Mutations in a minibinder designed against an Fe2OG dioxygenase domain-containing protein

The target was an Fe2OG dioxygenase domain-containing protein from a Saprospirales bacterium.

Target sequence: MWEGPLEEYCGVHQNLCEHGTGFNFSPTTKHNVPPHIDIGNIPGNQFNLLLPLFGTATISIYKTIPSQLEFRHGKTHWNMLQNKYPPQKIGSILVDKPVLLNTDYLHDVQVVDAPRAIFCIAWRGINRTYNEFKKHAEKTLA

Starting binder sequence: MSEDLRDYLSEEDRERLRSVKKEFPEEKLEELERHLEIFLDFAEENGVDMTPTRKKVLGAFEILREVIERRR

This is the structural model for those sequences.
């Protein structure tokens, strides 16, 4: 199960969270994000929890080959890896319910039903895996 | 005298939420609150302080409740 990005926060690193944005608003279907990987230079796992308020978007996931990625330089509060050339799509998911995304994989955002709003809660350097979060959520919601 | 969680959002974000024309069912908000708490509690069990994030998201939910009530 595969699910969408953004910046960033684990509670340990408060400034990363202050950049992450609790709220993303896309007024039209033209407000899209190209394929990228969210980067923290923090050891540990990174995820985004997406809480969709209204509207929907599709997140596509792409084959992630480290040698095909390049840094975007000059940003002091966020780092992104982007693909040097068109990546191979391997799947997608419609974001119309809560989603947990591993942001180590190339992904994009394509707004489908606008206006769209989500809250994004980012963890960087957390000592929990995607499967641990998933199992915890499944147990508690069951 | 309690803290107003809506103040954790920018004025622009508050206005965008209040101006939304799409229907937003109360049941969806309850589902989102449940998922929020589950994931935040799990992160806090590992020493991550999620209080600032929790307050911001709950503030957005309070604004959405205002919108829901005004449309009844």
């Amino acid at each position: 199960m595969w699910e969408g990005p953004l910046e960033e926060y684990c509670g340990v690193h408060q400034n990363l969270c202050e950049h992450g944005t609790g709220f993303n608003f896309s007024p039209t279907t033209k407000h899209n994000v190209p394929p990228h990987i969210d980067i923290g230079n923090i050891p540990g796992n990174q995820f985004n929890l997406l809480l969709p308020l209204f509207g929907t978007a599709t997140i596509s996931i792409y084959k992630t080959i480290p040698s095909q990625l390049e840094f975007r330089h000059g940003k002091t509060h966020w780092n992104m890896l982007q693909n040097k050339y068109p990546p191979q799509k391997i799947g997608s998911i419609l974001v119309d319910k809560p989603v947990l995304l591993n942001t180590d994989y190339l992904h994009d955002v394509q707004v489908v039903d606008a206006p769209r709003a989500i809250f994004c809660i980012a963890w960087r350097g957390i000592n929990r895996t995607y499967n641990e979060f998933k199992k915890h959520a499944e147990k508690t919601l069951a | 005298m309690s803290e107003d969680l809506r103040d954790y959002l920018s004025e622009e974000d508050r206005e965008r939420l209040r101006s939304v024309k799409k229907e937003f069912p109360e049941e969806k908000l309850e589902e989102l609150e449940r998922h929020l708490e589950i994931f935040l509690d799990f992160a806090e069990e590992n020493g991550v302080d999620m209080t600032p994030t929790r307050k911001k998201v709950l503030g957005a939910f309070e604004i959405l409740r205002e919108v829901i009530e005004r449309r009844r």

All structures and binding changes described here came from computational prediction, and none was measured.

Mutant 1 had phenylalanine in place of Ala60, a residue of the binder's third helix that rested against target Phe119. Predicted affinity fell sharply, and the starting design remained the current lead. The model found no reliable binding arrangement, so new contacts could not be assigned. The space beside Phe119 was probably too tight for a large side chain.

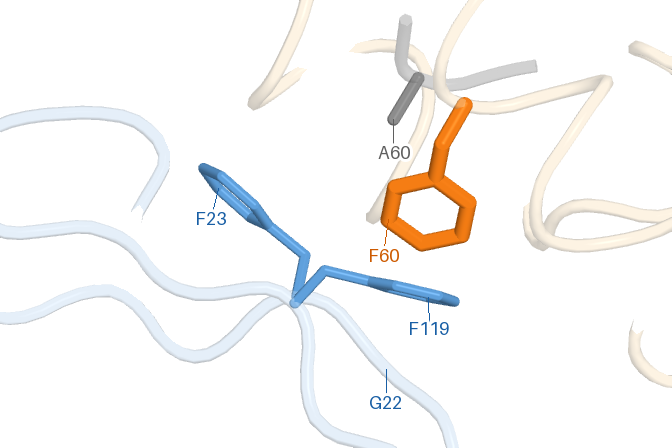
Phenylalanine (orange) in place of binder Ala60 (gray), with target Gly22, Phe23 and Phe119 (blue). In every panel, a dashed line is a polar contact in that particular model; the description keeps to bonds found in a majority of the models.

Mutant 2 carried tyrosine in place of Phe24, a binder loop residue lying against target Leu53. Predicted affinity was much higher, and this mutant became the current lead. Tyr24 kept the contact, added a hydrogen bond to the Leu53 backbone and reached target Phe54, while binder Glu31 met target Pro98. The added hydroxyl likely supplied a polar anchor without sacrificing the ring's packing.

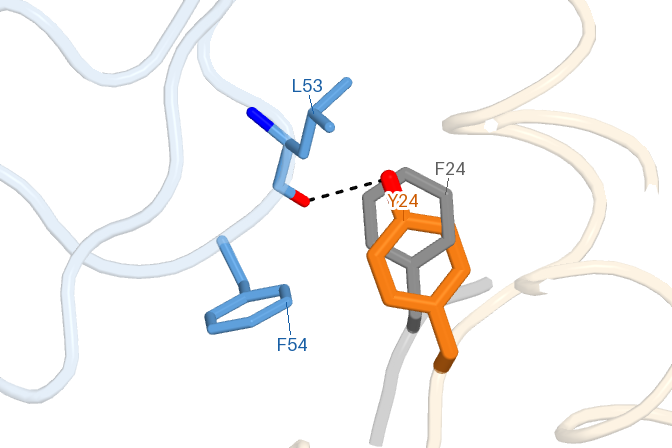
Tyrosine in place of binder Phe24, with target Leu53 and Phe54.

Mutant 3 had leucine in place of Ile38, in the binder's second helix, where it touched Ala137, Thr140 and Leu141 of a target helix. The mutation was predicted to be neutral and was not kept. Leucine preserved those contacts and added target His136, suggesting that this surface accepted either branching pattern in a hydrophobic side chain of this size.

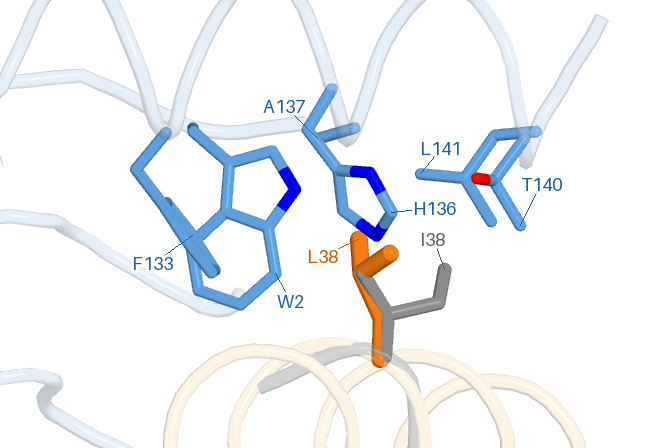
Leucine in place of binder Ile38, with target residues including His136, Ala137, Thr140 and Leu141.

Mutant 4 contained isoleucine in place of Leu17, a first-helix binder residue in contact with target Phe23. Predicted affinity barely moved, and the current lead stood. Isoleucine still met Phe23 and also touched target Leu53. The two isomers apparently covered this nonpolar patch about equally well.

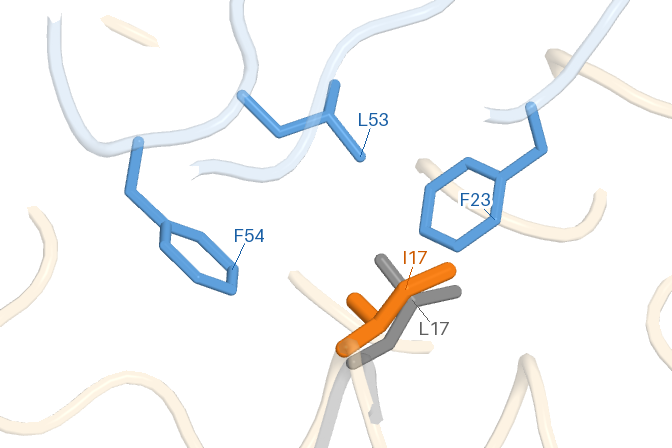
Isoleucine in place of binder Leu17, with target Phe23, Leu53 and Phe54.

Mutant 5 had proline in place of Phe42, whose ring extended from the binder's second helix to target Trp123, Arg128, Glu132, Phe133 and His136. By the model, it was far less likely to bind, and it was discarded. Proline touched only His136, the binder shifted, and binder Phe39 lost target Phe47, Ile121 and Trp123. Removing the ring and disturbing the helix could both have contributed, since proline lacks the backbone NH used in helical hydrogen bonding.

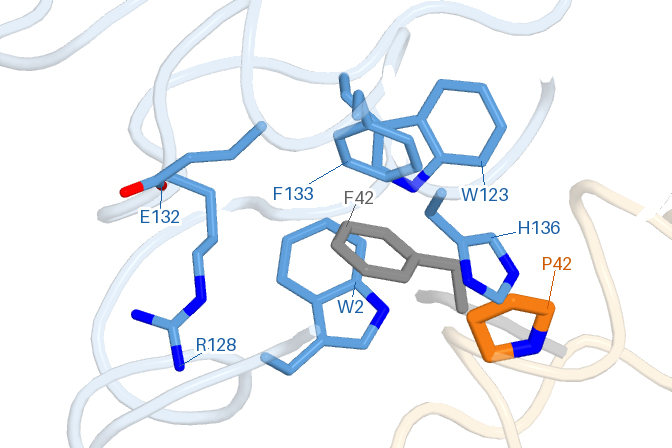
Proline in place of binder Phe42, with target residues including Trp123, Arg128, Glu132, Phe133 and His136.

Mutant 6 carried tyrosine in place of Leu64, which sat in the binder's third helix against target Leu53 and Phe54. The mutation was expected to reduce affinity and was dropped. Tyrosine retained Leu53 but lost Phe54. New contacts elsewhere, including binder Leu17 with Phe54 and binder Phe61 with Leu53, did not compensate. The larger, rigid ring may have fitted less well than leucine.

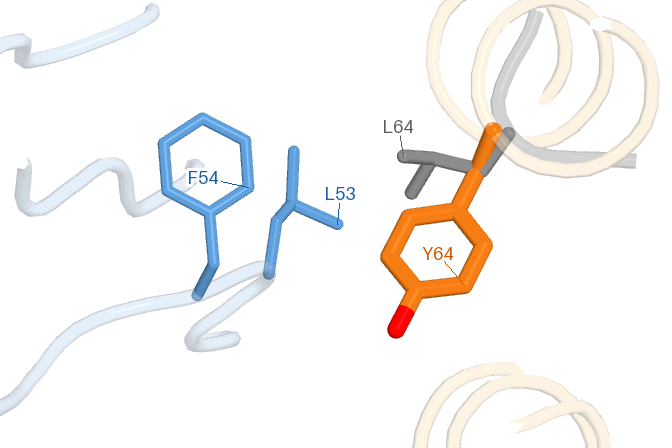
Tyrosine in place of binder Leu64, with target Leu53 and Phe54.

Mutant 7 had leucine in place of Val57, another third-helix binder residue resting on target Phe119. Predicted affinity was lower than that of the current lead, which was retained. Leucine reached target Leu51 as well, and some contacts formed elsewhere, but binder Ala60 lost Phe119 and binder Phe39 lost target Phe47. The extra bulk may have disturbed an already close fit.

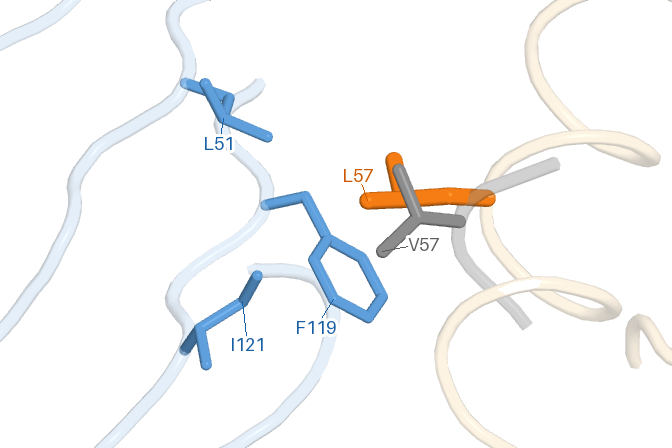
Leucine in place of binder Val57, with target Leu51, Phe119 and Ile121.

Mutant 8 contained arginine in place of Leu32, a second-helix binder residue nestled among target Leu51, Pro52, Leu53 and Pro98. The mutation was predicted to be deleterious and was rejected. Arginine hydrogen-bonded to the backbones of target Pro52 and Asp96 but kept only Pro52 as a packing partner. The binder shifted, and its Asp13 and Leu17 left target Phe23. The polar contacts apparently could not replace the nonpolar packing.

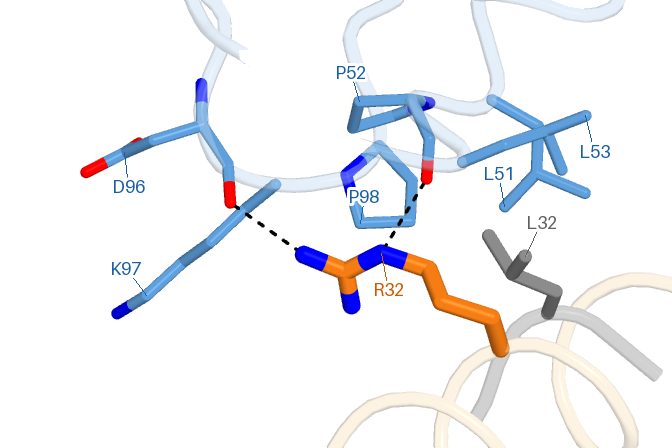
Arginine in place of binder Leu32, with target Leu51, Pro52, Leu53, Asp96, Lys97 and Pro98.

Mutant 9 had isoleucine in place of Lys22, a binder loop residue that formed a salt bridge with target Asp113. A large fall in predicted affinity followed, leaving the current lead in place. Isoleucine made no lasting target contact, and binder Glu31 and Phe42 lost target Pro98 and Trp123, respectively. The charge pair had probably helped to position the loop.

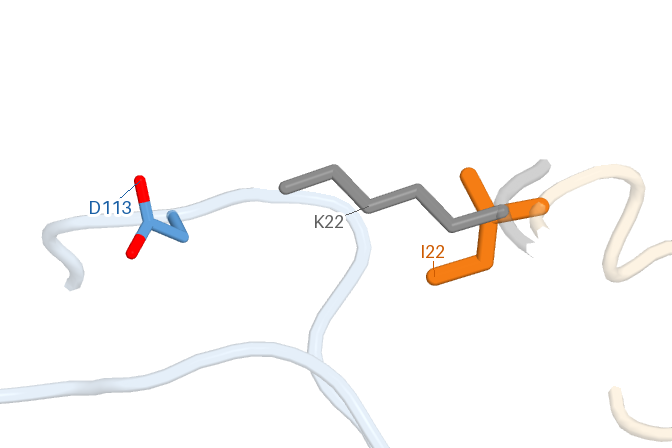
Isoleucine in place of binder Lys22, with target Asp113.

Mutant 10 carried glutamate in place of Leu36, in the binder's second helix, where it lay on target Leu51. This mutant was much less likely to bind, by the model, and was set aside. No dependable structure of the complex emerged. The site probably needed leucine's hydrophobic packing, and burying a carboxylate there would also have been costly.

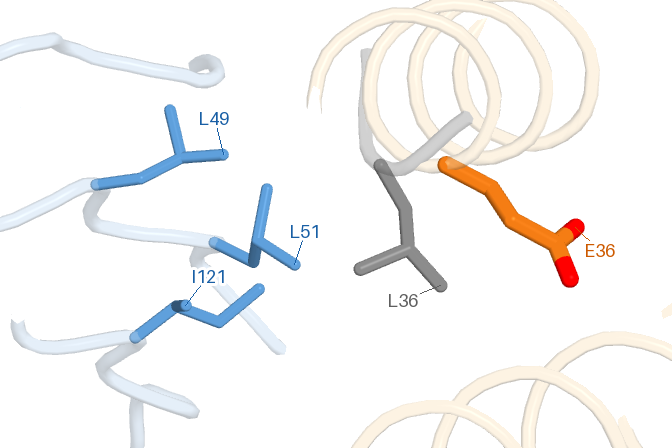
Glutamate in place of binder Leu36, with target Leu49, Leu51 and Ile121.

Mutant 11 had isoleucine in place of Lys28, which reached from the binder's second helix to hydrogen-bond with the backbones of target Pro52 and Asp96. The mutation was expected to reduce affinity greatly and was not adopted. Isoleucine had no persistent target partner, and binder Phe39 and Phe42 lost target Phe47 and Trp123, respectively. Its side chain could not donate hydrogen bonds, which likely removed an anchor on the target's carbonyl groups.

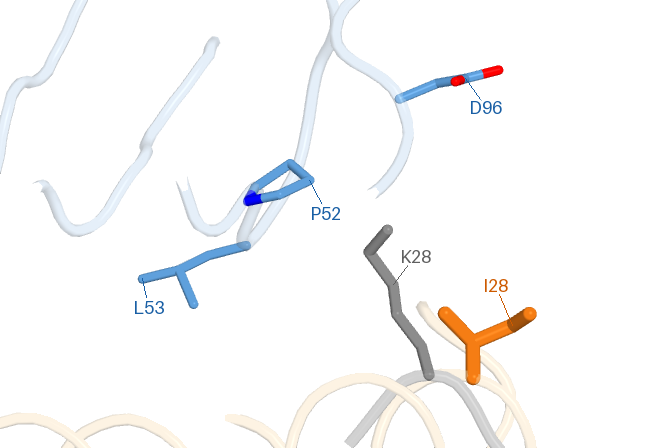
Isoleucine in place of binder Lys28, with target Pro52, Leu53 and Asp96.

Mutant 12 contained arginine in place of Ala60, the small binder residue facing target Phe119. Predicted affinity was far lower, and alanine was kept. As with phenylalanine, the model could not place the binder with confidence. Similar results for an aromatic and a charged side chain pointed to size as the shared problem.

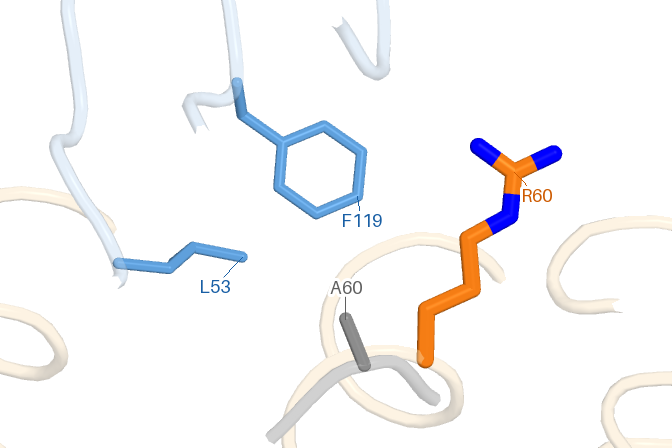
Arginine in place of binder Ala60, laid onto the current lead's pose, with target Leu53 and Phe119.

Mutant 13 had serine in place of Leu9, a binder loop residue that only grazed target Phe119. The model rated the mutation strongly deleterious, and it was discarded. Serine held no stable target contact, and the binder shifted. So faint an original contact did not explain the size of the effect, though leucine may have supported the binder's own fold.

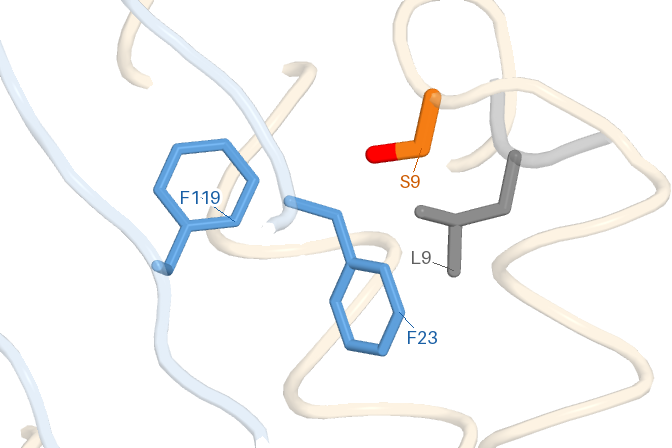
Serine in place of binder Leu9, with target Phe23 and Phe119.

Mutant 14 carried proline in place of Leu36, the second-helix binder residue on target Leu51. Predicted affinity fell steeply, so the current lead was unchanged. Proline still touched Leu51, while binder Val57 gained target Ile121 and binder Glu31 lost target Pro98. These modest changes explained little. Like glutamate, proline probably could not reproduce leucine's packing, and it may also have strained the helix.

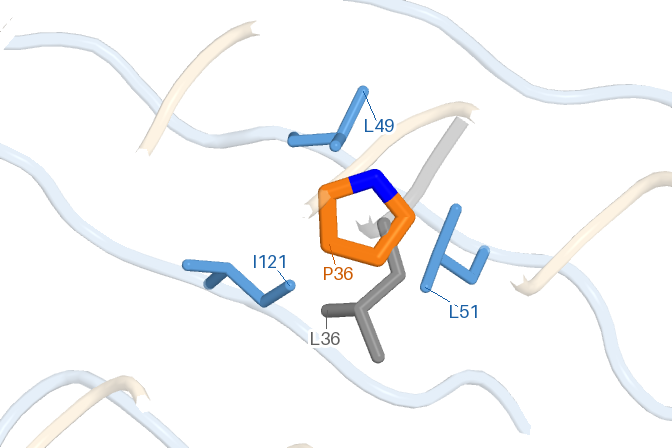
Proline in place of binder Leu36, with target Leu49, Leu51 and Ile121.

Mutant 15 had tyrosine in place of Met50, in the loop between the binder's second and third helices, where it only brushed target Cys17 and Ile121. The mutation was expected to enhance affinity, and this mutant, which also carried Tyr24, became the current lead. Tyr50 lay against target Ile121 and Trp123 and hydrogen-bonded to the backbones of target Ala122 and Arg124. Binder Val48 also reached Trp123, and the backbone of binder Ile38 hydrogen-bonded to target His136. The ring and hydroxyl likely filled an underused site.

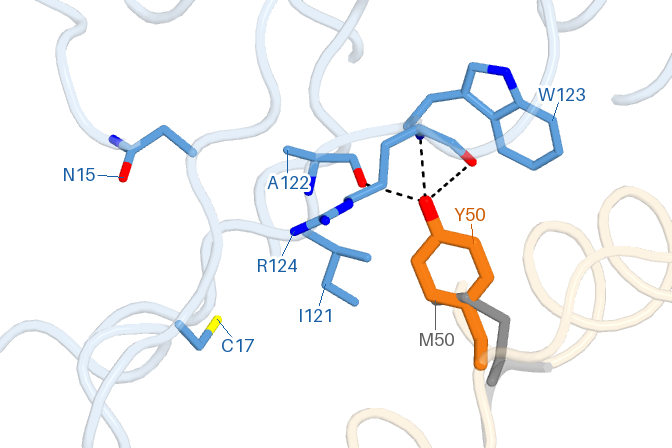
Tyrosine in place of binder Met50, with target residues including Cys17, Ile121, Ala122, Trp123 and Arg124.

Mutant 16 contained asparagine in place of Asp13, a first-helix binder residue touching target Phe23. Predicted affinity was essentially unchanged, and aspartate stayed. Asparagine kept Phe23 and hydrogen-bonded to target Glu8, and binder Arg16 formed a salt bridge with target Glu7. However, binder Ala43 lost target Trp123, and Tyr50 lost its bond to target Arg124. The gains and losses may have cancelled.

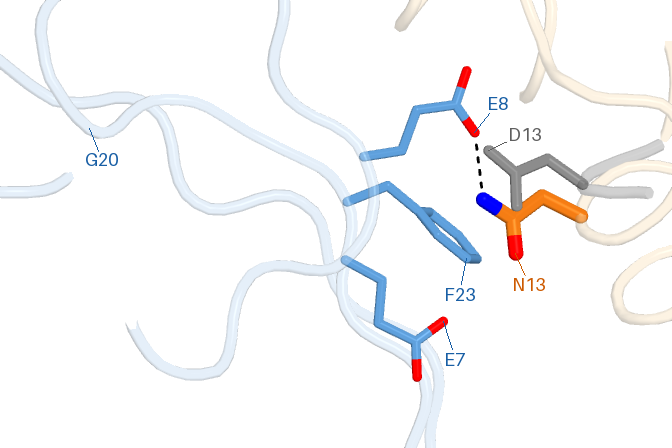
Asparagine in place of binder Asp13, with target Glu7, Glu8, Gly20 and Phe23.

Mutant 17 had histidine in place of Arg16, which lay in the binder's first helix against target Phe25. The model judged the mutation neutral, and it was not carried forward. Histidine touched both Phe25 and target Phe23. Either flat side-chain group could plausibly lie against an aromatic ring, so a full positive charge seemed unnecessary.

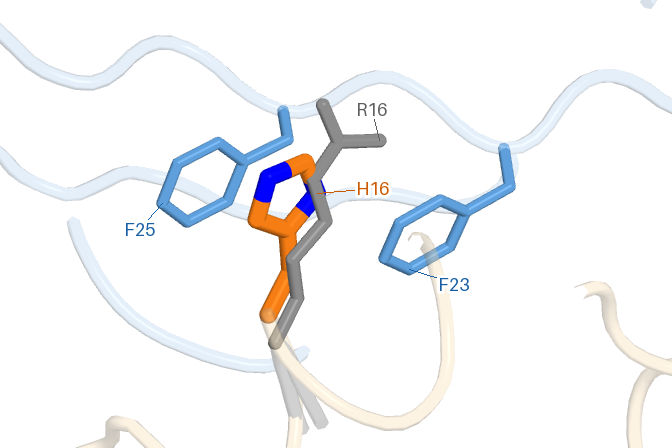
Histidine in place of binder Arg16, with target Phe23 and Phe25.

Mutant 18 carried methionine in place of Leu32, in the binder's second helix, which now touched target Leu51, Pro52 and Leu53. It was about as likely to bind as the current lead, by the model, and leucine was retained. Methionine kept Leu51 and Pro52 and exchanged Leu53 for target Pro98. Together with the arginine result, this suggested a need for nonpolar character, with some latitude in shape.

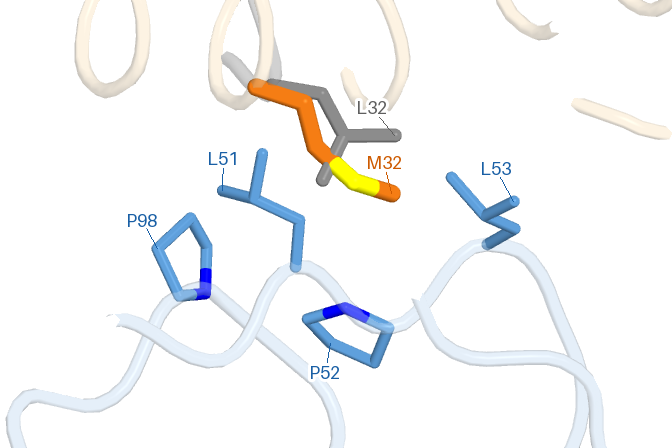
Methionine in place of binder Leu32, with target Leu51, Pro52, Leu53 and Pro98.

The best design overall was mutant 15, with tyrosine in place of both Phe24 and Met50. Its predicted affinity was far higher than that of the starting design, and its interface was modelled with confidence.

Final binder sequence: MSEDLRDYLSEEDRERLRSVKKEYPEEKLEELERHLEIFLDFAEENGVDYTPTRKKVLGAFEILREVIERRR

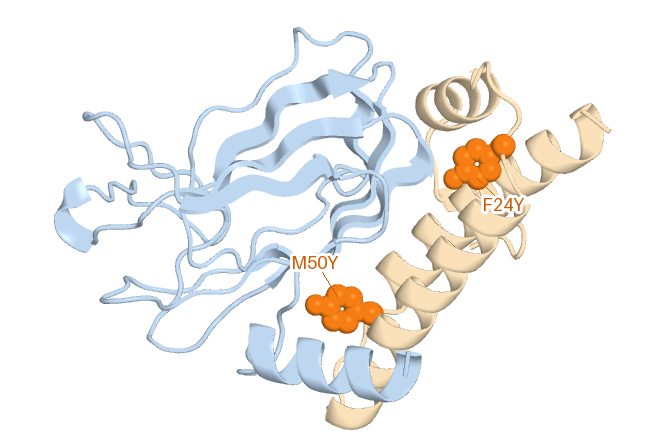
The final complex, with the target in pale blue, the binder in pale orange and the side chains that differ from the start as orange spheres.

The predictions favored close hydrophobic packing on the target's strands and adjoining helix, secured by hydrogen bonds to its backbone. Tyrosine provided both at binder position 24, beside target Leu53, and at position 50, beside target Ile121 to Arg124. The binder's second helix carried much of the interface. It favored leucine or methionine at 32 and leucine at 36 against target Leu51, isoleucine or leucine at 38 against the target helix, and phenylalanine at 42 near target Trp123 and Phe133, where the unvaried binder Phe39 also packed. Small side chains, valine at 57 and alanine at 60, suited target Phe119, and leucine at 64 suited target Leu53.

The model also favored keeping binder Lys28 for the target backbone at Asp96, Lys22 although its salt bridge was absent from the final model, and Leu9 despite its slight contact. Binder positions 13, 16 and 17 tolerated the substitutions tried. The predictions disfavored added bulk at 57, 60 and 64, charge at 32 and 36, and proline within the second helix, and new contacts alone did not ensure higher predicted affinity.